Student: The target is protein HIT1 from Saccharomyces cerevisiae: MVSSAVKCGICRGVDGKYKCPKCGVRYCSLKCYKDAAKHVHKESEQPRAGTEANVEVVNNDKIINSSLAMNKTLKTKAFDDIYQNSAELQELLKYNTVKFHLAKVYRILSSTVNDGSSGKMNSDLQKELAVNYLNTLRYGGIHYNEAIEEFCQILLDKLNAVKK

The starting minibinder is: MKSTREQILLAILEYMSEIEIDEEQFRRNEALHEYYISRDRGLTLEEFDEELKEFARERGIKAPEKPTRFSQQEFLLNYYDQ

Predicted complex (target, then binder):
């Protein structure tokens, strides 16, 4: 395994396995993080930008969560009814890790439009890739994400109740 | 009828089809996810949890309540930056 990641920007003696959320400097320990002489930052000196354009990005909870709330009228009534009537799903969809993993699945599924020569076979391939990605997050595996597992379980329970 | 996995994929596709994905935010979150995966191989959940608790205490933010992959990823996406 490669351990030549960025060195601590404060002591430079070991790998900087953490990153300061304010200035982006890598650091190896809380001692280095707290070193006021070496670790100096001002939020206004960094164009970090939690930016006003990216204040909406920093407030991307507002953009994404507002989109989720304002998109309560989804494409099909069945799915819309499930999302609107499940407080549990709505709560899960507020988490950034859930939003990220759903977006990843969507990107995998959407890439089928880029293959024009065998769309149906590529569509099946993209479904298989998307399921494989979800499986890495489910069933207690190495990348298990409890919120994704719960999302999938609640969704299936609601879909089965509606489909009957 | 459609398999369980197809039902889940269709639901995700329908849900996400009307959501505009911020490309820069997505790439940032992807990098943080890859960072988390690399930590998961090097530290136990409990070892990384102790590091996150110290990070949180120093900054006065709420630490992850349990050392789970969900809680740690959510904390990283909320408070870490690339």
């Amino acid at each position: 395994m490669v351990s030549s990641a960025v060195k601590c920007g404060i002591c430079r003696g070991v790998d900087g396995k953490y990153k300061c959320p304010k200035c982006g400097v890598r650091y190896c320990s809380l001692k280095c993080y707290k070193d006021a002489a070496k670790h100096v930052h001002k939020e206004s000196e960094q164009p970090r930008a939690g930016t006003e354009a990216n204040v909406e990005v920093v407030n991307n909870d507002k953009i994404i969560n507002s989109s989720l709330a304002m998109n309560k009228t989804l494409k099909t009534k069945a799915f819309d009814d499930i999302y609107q009537n499940s407080a549990e799903l709505q709560e899960l969809l507020k988490y950034n890790t859930v939003k990220f993993h759903l977006a990843k699945v969507y990107r995998i599924l959407s890439s089928t439009v880029n293959d024009g020569s065998s769309g149906k076979m590529n569509s099946d391939l993209q479904k298989e890739l998307a399921v494989n990605y979800l499986n890495t997050l489910r069933y207690g595996g190495i990348h298990y994400n409890e919120a994704i597992e719960e999302f999938c379980q609640i969704l299936l329970d609601k879909l089965n109740a509606v489909k009957k | 009828m459609k398999s369980t996995r197809e039902q889940i994929l269709l639901a995700i596709l329908e849900y996400m089809s009307e959501i505009e994905i911020d490309e820069e935010q997505f790439r940032r979150n992807e990098a943080l996810h890859e960072y988390y995966i690399s930590r998961d191989r090097g530290l136990t959940l409990e070892e990384f949890d102790e590091e996150l608790k110290e990070f949180a205490r120093e900054r006065g933010i709420k630490a992850p309540e349990k050392p789970t992959r969900f809680s740690q990823q959510e904390f990283l996406l909320n408070y870490y930056d690339q």

Tutor: Every structure and outcome here is computed, and none is measured.

Student: Would you keep or drop the binder variant with I8M, F48M and E74W?

Tutor: Either way; predicted binding hardly shifts, so the start remains the current lead. In the binder's first helix, M8 adds target L155 to its contacts with C152 and L156, while M48 in the third only grazes the target. In the fourth, W74 loses the glutamate's hydrogen bonds to the target backbone at N96 and T97. Gains and losses may cancel.

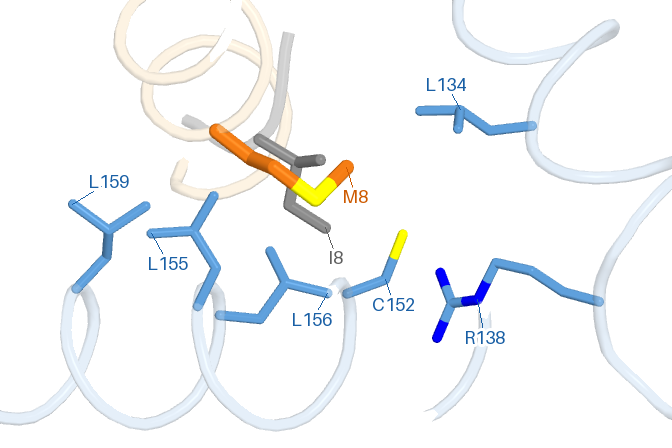
I8M near target C152, L155 and L156, with the old side chain gray, the new one orange and target residues blue. Throughout, dashed lines are the polar contacts of just the one model drawn; the description keeps to bonds found in a majority of the models.

Student: Is complex formation favoured or disfavoured by L13E with H33M?

Tutor: Favoured, in the prediction, making this the current lead. Binder E13 lies against target Y106 and L109 as leucine did, presumably using its nonpolar stem. In the second helix, M33 keeps target F100 but loses H101. The binder also shifts, and the contacts neither explain the gain nor single out a swap.

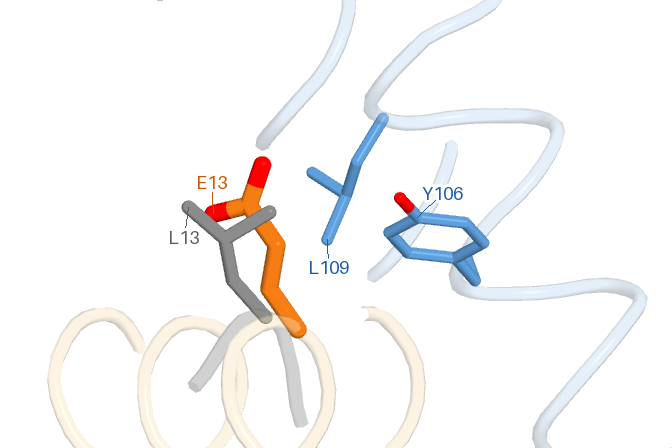
L13E beside target Y106 and L109.

Student: Should Q82R go into affinity maturation?

Tutor: Optional; modelled binding seems unaffected, so it stays out. The binder's terminal residue goes from brushing target K19 to forming a salt bridge with target E45. A charge pair on a mobile chain end may be worth little.

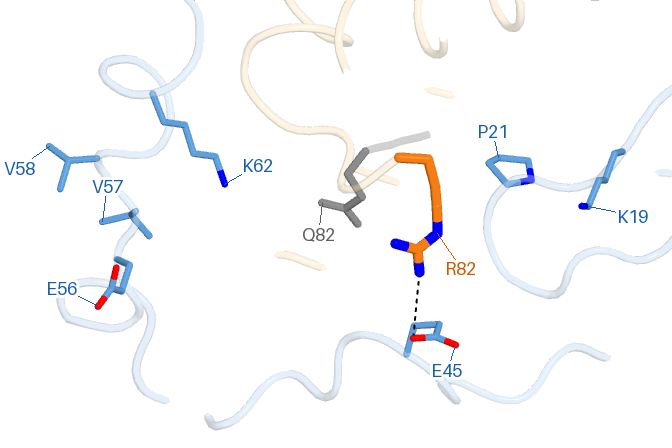
Q82R with target K19 and E45.

Student: After E20P, does binding go down?

Tutor: No, it is predicted to stay level, and E20 remains. This binder loop glutamate skims target I64, N65 and S66, whereas proline rests on target L68. Proline restricts a backbone, but no benefit shows here.

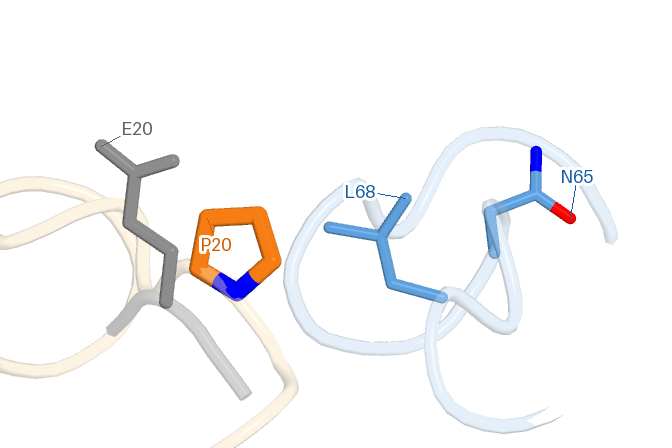
E20P near target N65 and L68.

Student: What is the verdict on L77F: tighter, looser or the same?

Tutor: Slightly tighter, as computed, and it joins the current lead. This fourth-helix position keeps target N96 and T97 and trades I63 for F100. The larger ring plausibly helps by reaching an aromatic partner.

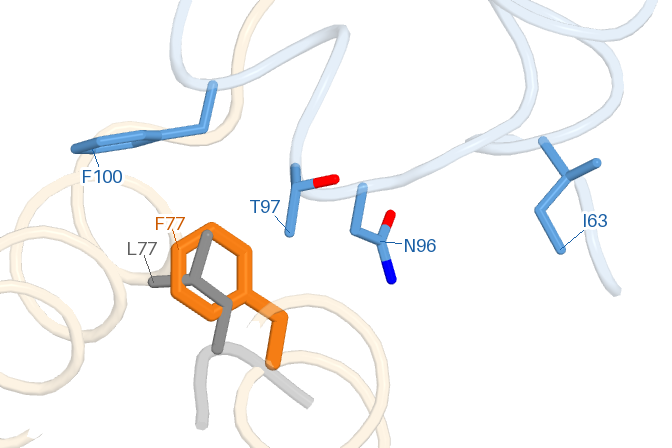
L77F among target I63, N96, T97 and F100.

Student: Briefly: E23Y, F70T and Y79E, and binding?

Tutor: They greatly impair predicted binding and are dropped. In the second helix, Y23 finds new contacts but loses the salt bridge to target R107. In the fourth, T70 adds hydrogen bonds but removes a ring that lay against target Y95 and N145 through A147. Binder position 79 has no stable contact either way. Losing the charge pair or the ring could be costly, but neither is isolated.

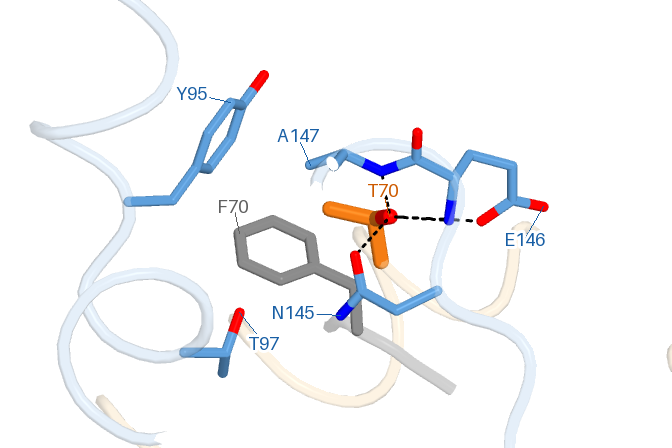
F70T with target Y95, N145, E146 and A147.

Student: Would you keep or drop Y35M with I37T?

Tutor: Either way; expected binding is about the same, so the current lead stands. Both sit in the binder's second helix. M35 keeps target P21 and adds Y33, while T37 keeps target H143 and adds I142. The binder moves, however, and its A11 loses target Y83, perhaps offsetting those additions.

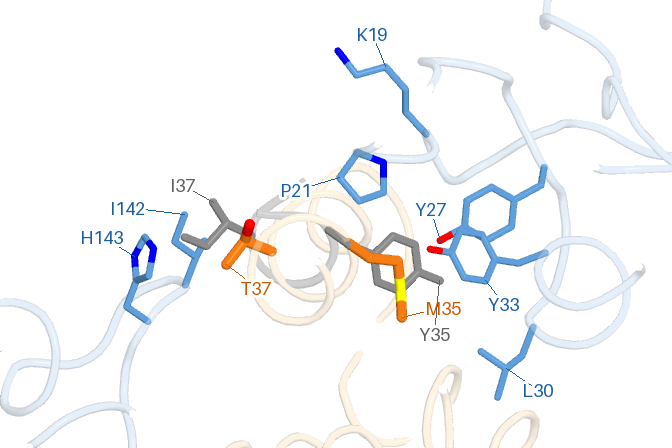
Y35M and I37T with target P21, Y33, I142 and H143.

Student: Do R5E, E13Y and M33S favour or disfavour the complex?

Tutor: Neither, by prediction, and none is carried forward. Binder position 5 still touches target V131 despite its reversed charge, and Y13 retains target Y106 and L109. The small S33 keeps target F100 but loses H101 and H143. These positions seem tolerant, unless opposing effects cancel.

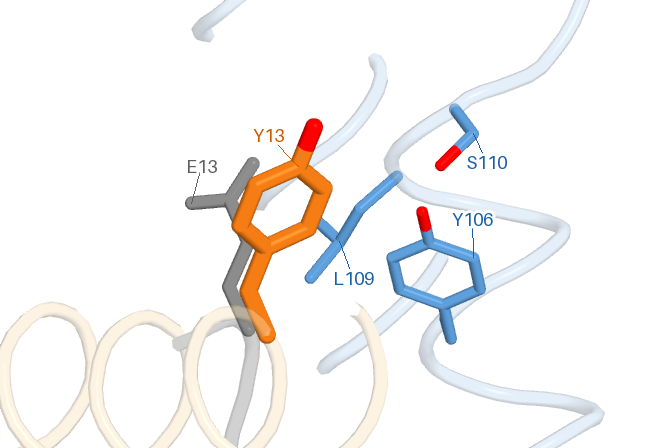
E13Y beside target Y106, L109 and S110.

Student: Does S17F belong in affinity maturation?

Tutor: Optional; computed binding seems unchanged, so serine stays. This first-helix position switches from target Y106 to Y83 as the binder repositions. Binder E6 meanwhile loses its salt bridge to target K127, which may offset the new aromatic contact.

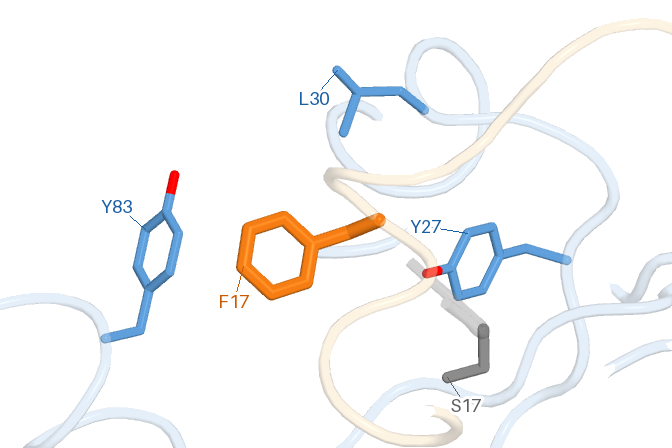
S17F near target Y83, with the old binder overlaid on the new pose.

Student: Does binding fall after M16R and M33H?

Tutor: No, it is predicted to rise, and this variant becomes the current lead. In the first helix, M16 touched target L102, A103 and Y106, whereas arginine keeps only Y106. Binder position 33 regains its starting histidine, holding target F100 and H101 but losing H143. In the shifted pose, binder I8 gains target L134 and C152, and binder I12 gains target Y106. That repacking may help, but neither swap can take the credit alone.

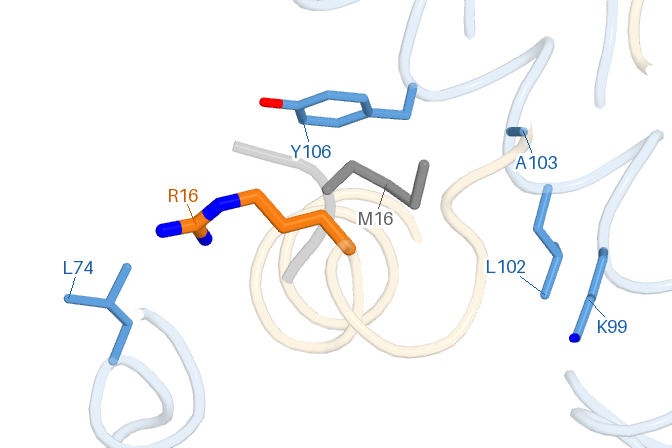
M16R with target L102, A103 and Y106.

Student: Tighter, looser or the same with L9M, E18Y and G42W?

Tutor: Looser, as modelled, so they are discarded. In the first helix, M9 gains target V105 and L134 but leaves K127. Binder Y18 still touches target Y83, but gives up glutamate's hydrogen bond to it and its salt bridge to target K75. In the second helix, W42 scarcely reaches the target. The lost polar contacts are one possible cause.

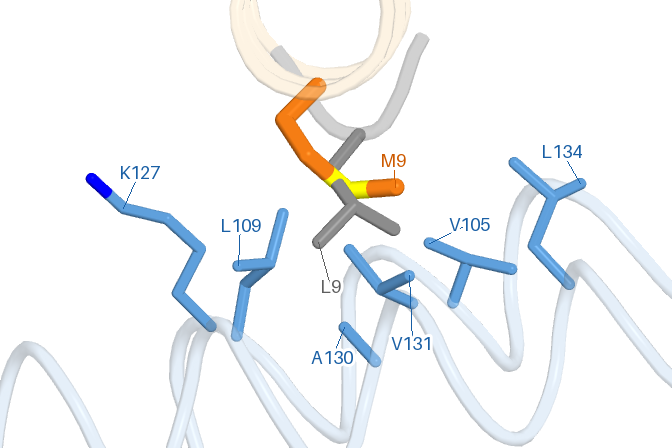
L9M among target V105, L109, K127 and L134.

Student: In short, what do T4E, E14I and D40L do to binding?

Tutor: They improve it slightly in the prediction, and all enter the current lead. Binder position 4 stays on target L156, and position 40, in the second helix, on target I142. Binder I14 loses a hydrogen bond to the backbone of target T76 but still lies against T76 and F79. Nonpolar side chains may suit target F79 and I142 better than acids do, though the swaps are not separated.

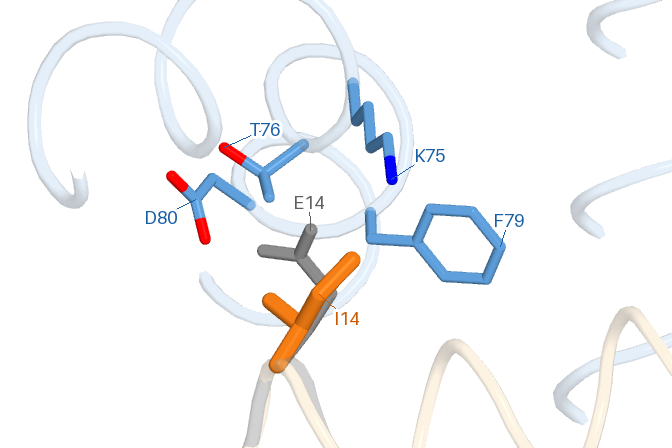
E14I near target T76 and F79, with the old binder overlaid on the new pose.

Student: Keep Q7E or drop it?

Tutor: Either way; predicted binding holds steady, and glutamine stays. Both side chains reach from the first helix to target L159, suggesting that their similar shape matters more than charge.

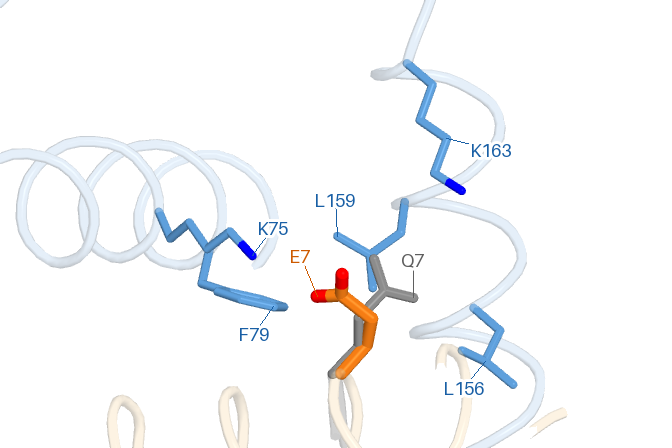
Q7E near target L159 and K163.

Student: Is the complex favoured or disfavoured by R16I with R59W?

Tutor: Neither, as computed, so the current lead is unchanged. Binder I16 recovers target L102 and A103 alongside Y106. In the third helix, W59 meets target Y18, Y27, S29 and L30, where arginine had no lasting partner. Losses elsewhere, including binder I8 against target L134, may balance the added packing.

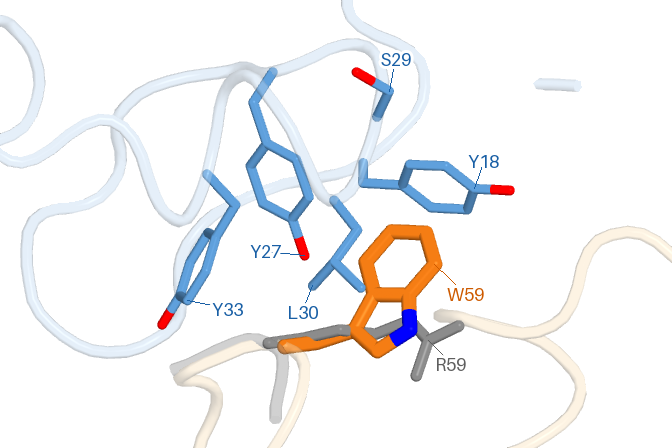
R59W with target Y18, Y27, S29 and L30, with the old binder overlaid on the new pose.

Student: Should I8L and F26Y go into affinity maturation?

Tutor: Optional; modelled binding seems unaffected, and neither is adopted. Binder L8 keeps target L134, C152 and L156, while Y26, in the second helix, keeps target F100, A103, K104 and R107. These conservative swaps appear to preserve the fit.

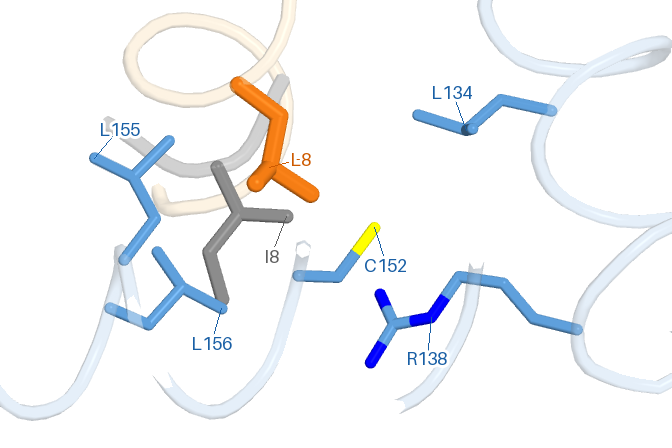
I8L among target L134, C152 and L156.

Student: Which design comes out best overall?

Tutor: The one carrying T4E, L13E, E14I, M16R, D40L and L77F, which is predicted to bind far better than the start: MKSEREQILLAIEIYRSEIEIDEEQFRRNEALHEYYISRLRGLTLEEFDEELKEFARERGIKAPEKPTRFSQQEFLFNYYDQ

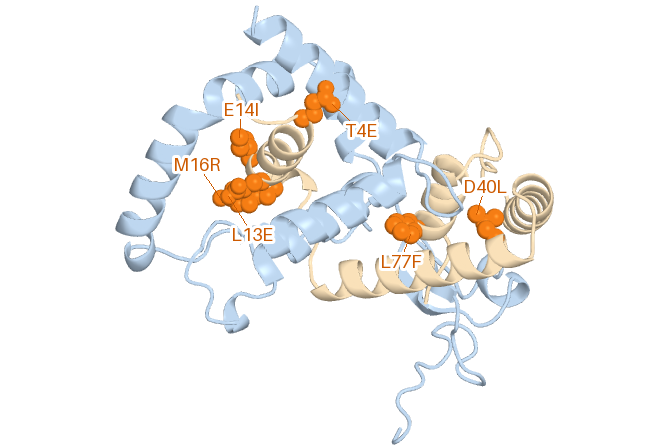
The whole final complex, with the target pale blue, the binder pale orange and side chains that differ from the start as orange spheres.

Student: What does this target want from a binder?

Tutor: The predictions favour a first helix with a nonpolar face. Binder I8, L9 and I12 cover target L102, V105, L109, L134, C152 and L156, while binder A11, I14 and Y15 gather around target F79. Binder E18 adds a hydrogen bond to target Y83. Positions 13 and 16, beside target Y106, accept charged or uncharged side chains.

From the second helix, they favour a ring at 26 and histidine at 33 against target F100, with acids at 23 and 30 pairing with target R107 and K104. From the fourth, they favour rings at 70 and 77, against target Y95 and F100, and polar residues at 73, 74 and 78 to hydrogen-bond with target N96, T97 and H101. Only L77F shows a gain by itself, so the rest is inferred from contacts and grouped swaps.

They argue for caution in replacing binder E18, E23 or F70, since each changes in a variant with weaker predicted binding. They also discourage adding bulk just to reach more surface, as the variants with F17 or W59 make new contacts without a computed gain.